Interviewer: The target is tubulin-specific chaperone A from Hymenochaetaceae: MSDDKTIIRQLKIKTGVVKRLTKENGLYKKEIETLQKSADSLEAQGAEGADVRNAQNLVKETVRVLDDTLTRLKDAVGDLQDYVVSVESKENIAKDESLAAAKTALEEAGLVVGSEA

The starting antibody Fv, numbered sequentially along each chain, is: VH: QVQLVQSGAEVKKPGSSVKVSCKASGGTLSNYIVGWVRQAPGQGLEWVGSVFQLLGRINYARKFQGRVTITADKSSNIAYMELTSLRFEDTAVYYCARGGSEYVGGSKVPFLGDLAVWGQGTTVTVSS VL: QSALTQPPSASGSPGQSVTISCTGTYNDFGDDDYTSWYQQHAGKVPKLMIFEGIPWSSGVPDRFSGSKSGNTASLTVSGLQAEDEADYYCSSYSLSRSIFVFGGGTKLTVL

The two are predicted to dock like this:
């Protein structure tokens, strides 16, 4: 029989992963905008090849990190969703704040995943 | 399991420089924030600066701006902190620390804003 | 804002609860920030205990919890045990600025 404290602990950990990936996804989206503006500015100023190329490479690297973060967010959402389904009917879990927090995190992450689709 | 191993203790004269290394084993540094935190005798933790090599980001605490240089070498998996113009007040244990990660869907995901893995510390003593 | 303010000491008897405060500014505990707590036993390296109010890993006892309200973050240690005697540091990380700030530390004594 799973310990209710163990289940609550797992809900908190999995929820934390979803919440952090959601927030960091937003950070990388903003960083891409900033880096792209910097690269465009260097090119417009006539800065030369190596400087423009380095700035463009930072954009590409950040896009790759964002894509990876989004993939991981989708996986974390799936993992948390499956866990919630597996435990939500237990009486002591159903009334616990950690289950409500998990559902809120899933809803907020769904807005991010949905907007990228 | 990631471990951070730092270079050995150093005794330096005022006005000189020190460069501390931090090597990772069982994991990488380049995809994580690597922070440098010092602790003077009997004192608290003080952030010196950090590097996030993947994004080319380096940040220094205002107190150390102009005297500290933090670098990382992706190929060797080593980060460095160099502090110049040493003063008696720079006597401290200097820690490197790396951000943590979590397995999600079978892949390891680095996170921001935590310092989950710590080196053993490097004692730097500044004395005449 | 270059530092977070903590009481220099706190104490409690075994089985009691103790709350350690960490006072900063709005910019230290807002939406742009991650809040964390580190434990350091004498002669040991710091250990990350609480990240964004939640135990960092399964190795952190459930009796450790964190919260924040306004300009103050709090660490609560319930059911105090002898091994909880250590120094505790709060920290704030700014996502937009990529900087860390540490509190001055609190020595927790278990009586």
């Amino acid at each position: 029989m799973s310990d209710d404290k163990t289940i609550i602990r797992q809900l908190k950990i999995k929820t934390g992963v979803v919440k952090r990936l959601t927030k960091e996804n937003g950070l990388y989206k903003k960083e891409i905008e900033t880096l792209q503006k910097s690269a465009d500015s260097l090119e417009a100023q006539g800065a030369e090849g190596a400087d423009v190329r380095n700035a463009q490479n930072l954009v590409k690297e950040t896009v790759r990190v964002l894509d990876d973060t989004l993939t991981r967010l989708k996986d974390a959402v799936g993992d948390l969703q499956d866990y919630v389904v597996s435990v939500e009917s237990k009486e002591n879990i159903a009334k616990d704040e950690s289950l409500a927090a998990a559902k809120t995190a899933l809803e907020e992450a769904g807005l991010v995943v949905g907007s990228e689709a | 399991q990631v471990q951070l191993v730092q270079s050995g203790a150093e005794v330096k004269k005022p006005g000189s420089s020190v460069k501390v290394s931090c090597k990772a084993s069982g994991g990488t540094l380049s995809n994580y924030i690597v922070g440098w935190v010092r602790q003077a005798p009997g004192q608290g933790l003080e952030w010196v600066g950090s590097v996030f090599q993947l994004l080319g980001r380096i940040n220094y605490a205002r107190k150390f701006q102009g005297r500290v240089t933090i670098t990382a070498d992706k190929s060797s998996n080593i980060a460095y902190m160099e502090l110049t113009s040493l003063r008696f007040e720079d006597t401290a244990v200097y820690y490197c620390a790396r951000g943590g990660s979590e397995y999600v869907g079978g892949s390891k995901v680095p996170f921001l804003g935590d310092l989950a893995v710590w080196g053993q510390g490097t004692t730097v003593t500044v004395s005449s | 804002q270059s530092a977070l303010t903590q009481p220099p000491s706190a104490s409690g008897s075994p089985g009691q609860s103790v709350t350690i405060s960490c006072t900063g500014t709005y910019n230290d505990f807002g939406d742009d920030d991650y809040t964390s707590w580190y434990q350091q036993h004498a002669g040991k390296v710091p250990k990350l205990m609480i990240f964004e109010g939640i135990p960092w890993s399964s190795g952190v006892p459930d009796r450790f919890s964190g919260s924040k309200s306004g300009n103050t973050a709090s660490l609560t240690v319930s059911g105090l045990q002898a091994e909880d005697e250590a120094d505790y540091y709060c920290s704030s990380y700014s996502l937009s600025r990529s900087i860390f700030v540490f509190g001055g530390g609190t020595k927790l004594t278990v009586l």

Designer: All structures and binding effects here are computed, not measured, and may be mistaken.

Interviewer: What does light-chain D31N do in CDR-L1?

Designer: The modelled interaction is essentially unchanged. Asp31 only grazes target Lys23, while Asn31 forms a backbone hydrogen bond with it. That brings no clear gain, so the starting design remains the template.

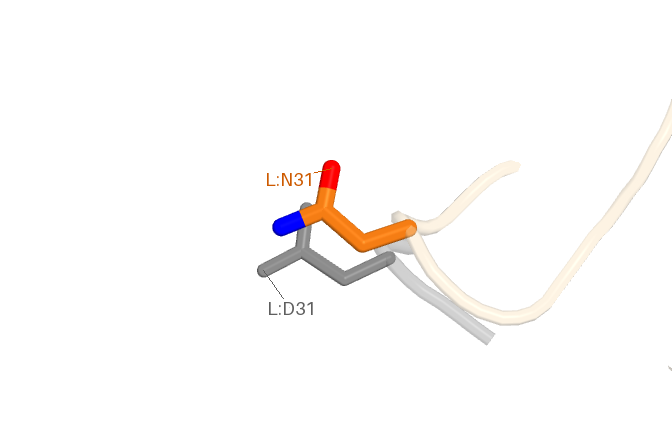
Light-chain D31N, with no target residue near enough to draw; close-ups show old side chains gray, new ones orange and target residues blue. Each close-up shows one of several predicted models, with close polar atoms joined by dashes; the text goes by what most predictions agree on, which may be fewer bonds.

Interviewer: And heavy-chain L112V, in CDR-H3?

Designer: Predicted binding stays about level. Valine still packs against target Glu24 but loses leucine's backbone hydrogen bond to it, while other contacts come and go. A slightly smaller hydrophobic residue seems tolerated, but the template keeps leucine.

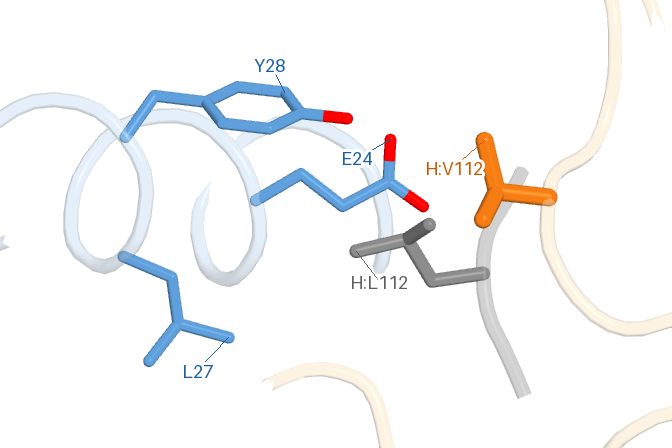
Heavy-chain L112V beside target Glu24, Leu27 and Tyr28.

Interviewer: What about light-chain Y34N, in CDR-L1?

Designer: It is predicted to impair binding. Tyr34 lies against target Lys23 and hydrogen-bonds to Glu24, whereas asparagine only hydrogen-bonds to Lys23. Tyrosine probably suits this spot because its ring covers lysine's carbon chain while its hydroxyl reaches the acid.

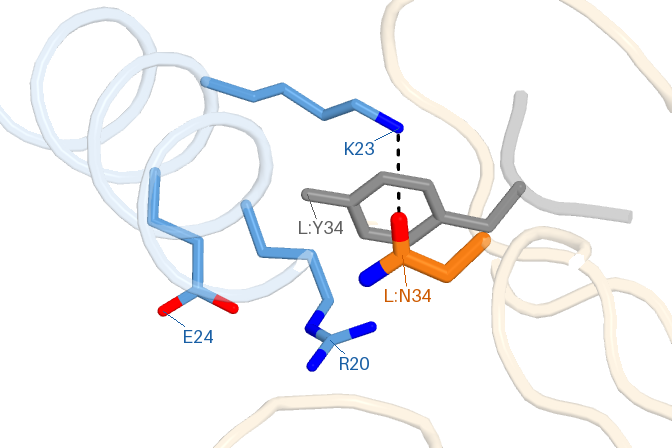
Light-chain Y34N with target Arg20, Lys23 and Glu24.

Interviewer: How does heavy-chain L112F fare?

Designer: The modelled interaction gets weaker. Phenylalanine packs on target Glu24 and Tyr28, and the backbone hydrogen bond moves from Glu24 to Arg20. The contacts don't explain the decline, though the ring may fit awkwardly.

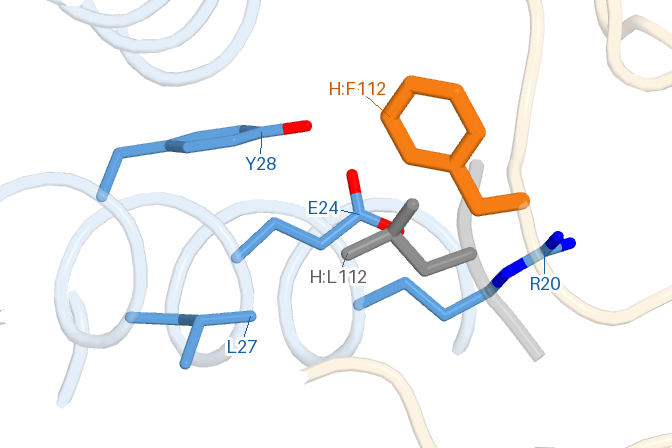
Heavy-chain L112F among target Arg20, Glu24, Leu27 and Tyr28.

Interviewer: What happens with heavy-chain K108D and F111I together, both in CDR-H3?

Designer: The pair is predicted to improve binding and becomes the template. Lys108 hardly meets target Arg72, while Asp108 makes a backbone hydrogen bond with it. Phe111 packs on target Val17, Arg20 and Leu21, but isoleucine merely brushes Arg20. Replacing a positive charge with a negative one near arginine could help, though this design cannot separate the changes.

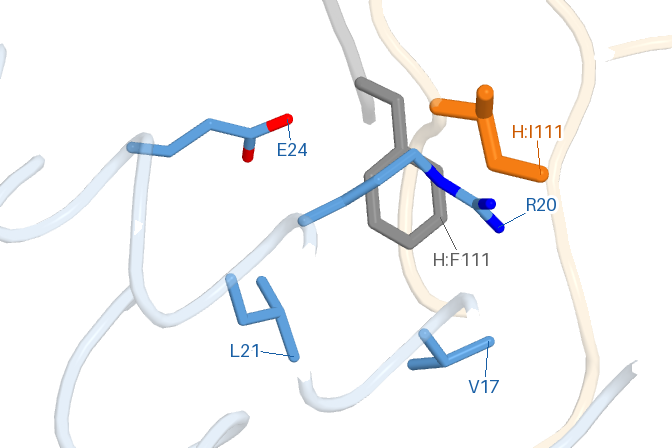
Heavy-chain F111I with target Val17, Arg20, Leu21 and Glu24.

Interviewer: What comes of heavy-chain G105H, in the same loop?

Designer: The prediction hardly moves, so the template stands. Glycine scarcely reaches target Asp79, whereas histidine packs against it and adds a hydrogen bond. Heavy-chain Val104 meanwhile trades target Val17 for Asp75, and the light chain loses a hydrogen bond to target Arg9, perhaps offsetting the gain.

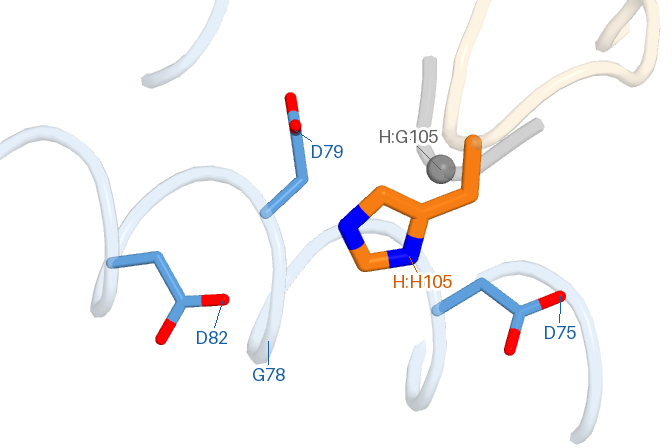
Heavy-chain G105H near target Asp75, Asp79 and Asp82.

Interviewer: And light-chain L95K, in CDR-L3?

Designer: The modelled interaction gets much weaker. Leu95 rests against target Lys23, Glu24 and Leu27, but with lysine the antibody cannot be placed reliably. Putting a positive charge beside Lys23 while removing hydrophobic packing is a plausible cause.

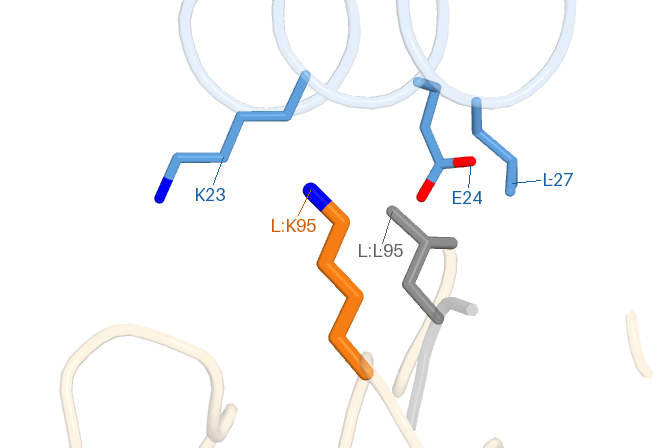
Light-chain L95K with target Lys23, Glu24 and Leu27.

Interviewer: What does heavy-chain V109S do in CDR-H3?

Designer: It impairs predicted binding. Valine touches target Leu21 and Arg72, and serine keeps only Arg72. Heavy-chain Asp108 also loses its hydrogen bond to Arg72, although heavy-chain Glu102 gains a salt bridge with target Arg20. Serine may be too small to support this part of the loop.

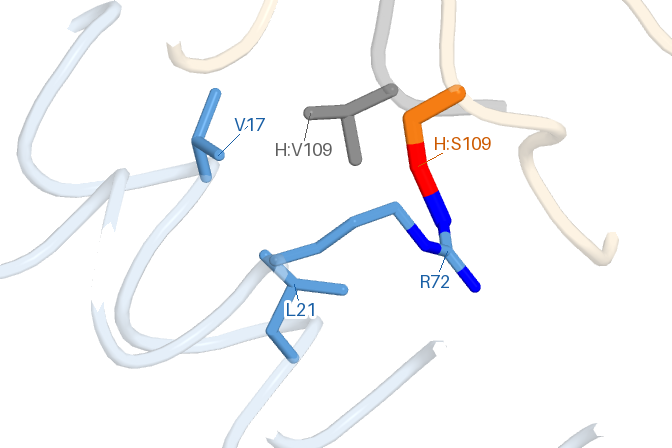
Heavy-chain V109S beside target Val17, Leu21 and Arg72.

Interviewer: How about heavy-chain E102D, also in CDR-H3?

Designer: Binding is expected to stay much the same. Glutamate packs on target Ile13 and Val17. The shorter aspartate keeps Val17, loses Ile13 and forms a salt bridge with target Arg20. The exchange looks roughly even, and the template retains glutamate.

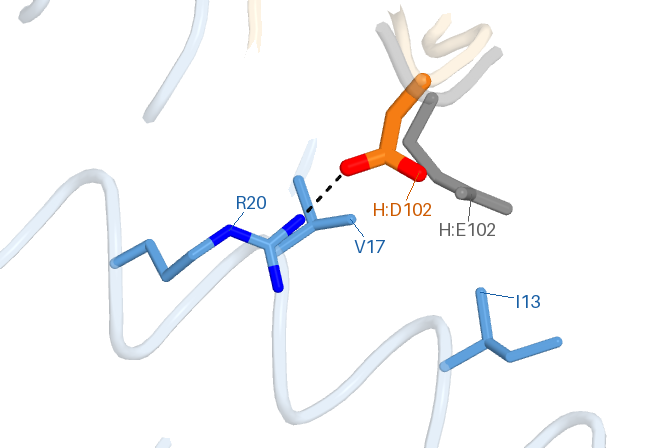
Heavy-chain E102D with target Ile13, Val17 and Arg20.

Interviewer: And heavy-chain L112A?

Designer: Here the modelled interaction weakens. Leucine packs against target Glu24, which alanine scarcely reaches. Taken with valine and phenylalanine, this suggests the position prefers a medium-sized aliphatic side chain.

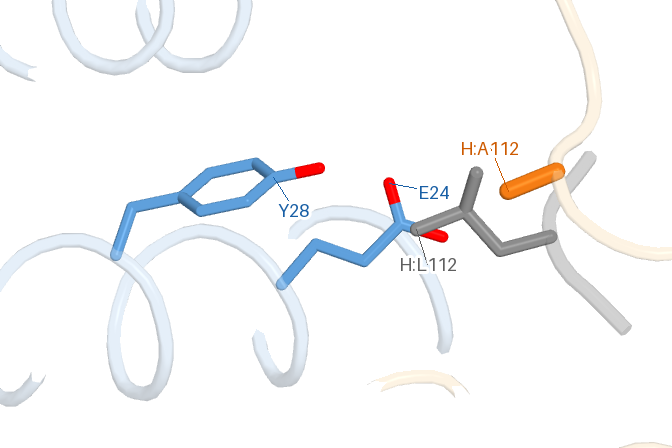
Heavy-chain L112A beside target Glu24 and Tyr28.

Interviewer: What about light-chain F51W in the framework, together with light-chain S58A in CDR-L2?

Designer: They are predicted to impair binding severely. Phe51 packs on target Arg20, whereas tryptophan sits against Ile13. Ser58 has a faint contact with target Arg9, and alanine has no consistent partner. The heavy chain also loses contacts with target Val65 and Arg72. The larger ring may shift the antibody, but neither change can be blamed alone.

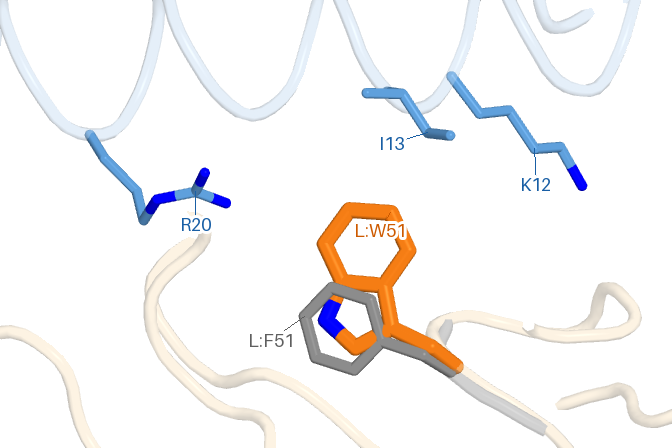
Light-chain F51W with target Lys12, Ile13 and Arg20, the old binder overlaid on the new pose.

Interviewer: How does heavy-chain R57F, in CDR-H2, fare alongside light-chain L95F?

Designer: The modelled interaction gets weaker. Arg57 forms a salt bridge with target Glu31, which phenylalanine can only lean against. Light-chain Phe95 keeps leucine's contacts with target Glu24 and Leu27 but loses Lys23. Either the missing charge pair or the altered packing could be responsible.

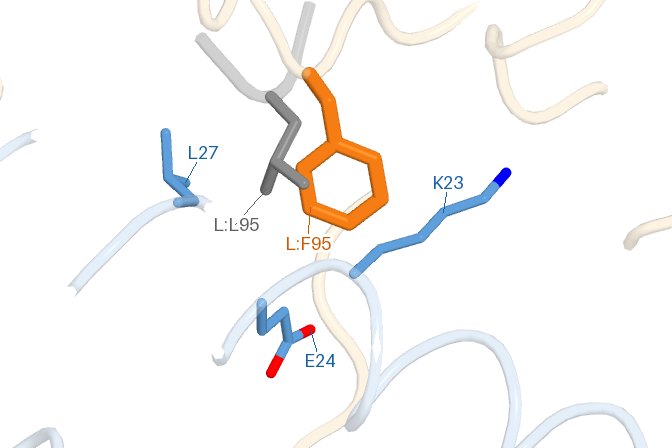
Light-chain L95F with target Lys23, Glu24 and Leu27.

Interviewer: What does heavy-chain V109H do?

Designer: It is predicted to improve binding, and it joins the template. Histidine keeps valine's packing on target Arg72 and gives up Leu21, while heavy-chain Glu102 and light-chain Asp62 gain salt bridges with target Arg20 and Arg9, respectively. Serine also loses Leu21 and gains the Arg20 bridge, so those cannot explain the difference. Histidine's larger polar ring may sit better against Arg72, and heavy-chain Asp108 keeps its hydrogen bond there.

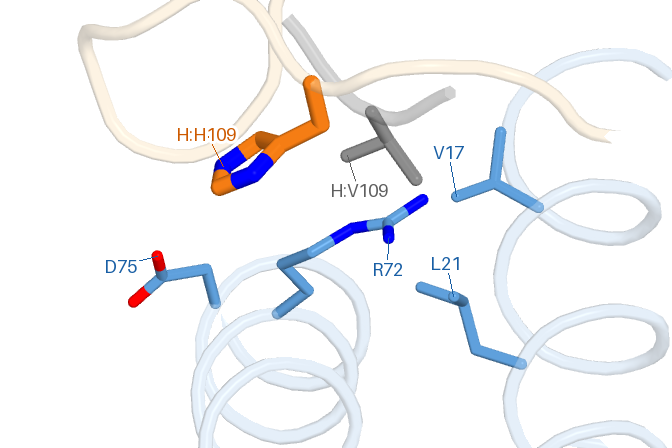
Heavy-chain V109H among target Val17, Leu21, Arg72 and Asp75.

Interviewer: And heavy-chain I111F, restoring the original residue?

Designer: The modelled interaction gets stronger, and this change is kept. Where isoleucine skims target Arg20, phenylalanine packs on both Arg20 and Leu21, probably covering their nonpolar surfaces better. Heavy-chain His109 gains packing and a hydrogen bond with target Asp68, although heavy-chain Glu102 loses its salt bridge. This hints that K108D drives the earlier pair's gain, but it is never tested alone.

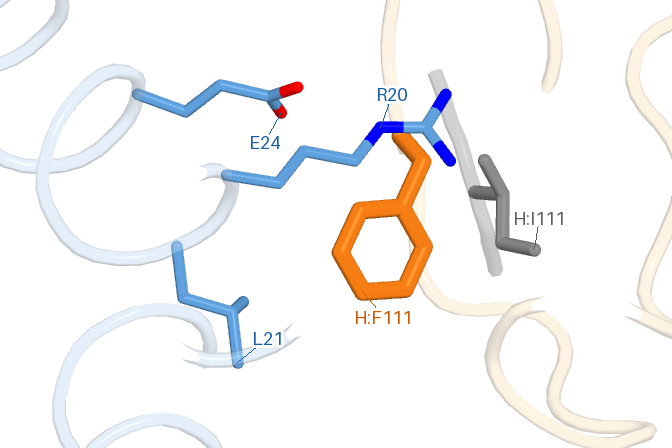
Heavy-chain I111F with target Arg20, Leu21 and Glu24.

Interviewer: Which design is best overall?

Designer: That one, which differs from the start only by heavy-chain K108D and V109H. It is predicted to bind far better, with a confidently modelled interface: VH: QVQLVQSGAEVKKPGSSVKVSCKASGGTLSNYIVGWVRQAPGQGLEWVGSVFQLLGRINYARKFQGRVTITADKSSNIAYMELTSLRFEDTAVYYCARGGSEYVGGSDHPFLGDLAVWGQGTTVTVSS VL: QSALTQPPSASGSPGQSVTISCTGTYNDFGDDDYTSWYQQHAGKVPKLMIFEGIPWSSGVPDRFSGSKSGNTASLTVSGLQAEDEADYYCSSYSLSRSIFVFGGGTKLTVL

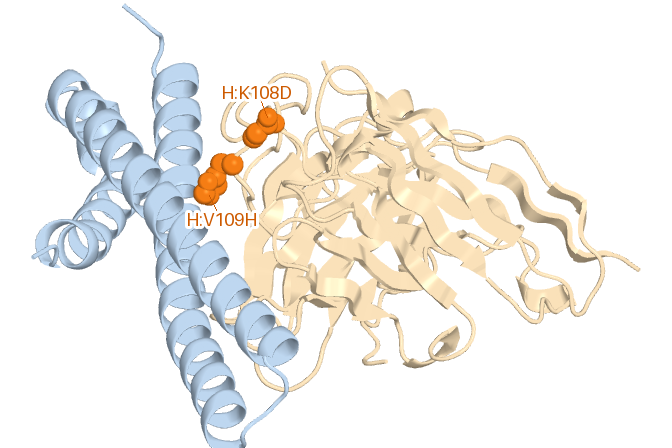
The final complex, with target pale blue, binder pale orange and side chains that differ from the start as orange spheres.

Interviewer: What does this target want from a binder?

Designer: The predictions favor covering its helical face around Arg20, Leu21, Lys23, Glu24 and Leu27 with aromatic and aliphatic side chains. That means phenylalanine at heavy-chain 111, leucine or valine at heavy-chain 112, tyrosine at light-chain 34 and leucine at light-chain 95. They also favor histidine at heavy-chain 109, which in the best design hydrogen-bonds to target Asp68, Thr69 and Arg72, and probably aspartate beside it at 108.

Opposite charges flank this core, with heavy-chain Arg57 meeting target Glu31 and light-chain Asp62 meeting target Arg9, though neither is tested alone.

The predictions argue against lysine at light-chain 95, asparagine at light-chain 34, serine at heavy-chain 109, and alanine or phenylalanine at heavy-chain 112. Light-chain F51W with S58A, and heavy-chain R57F with light-chain L95F, are disfavored as pairs. An extra hydrogen bond or salt bridge does not by itself ensure better predicted binding.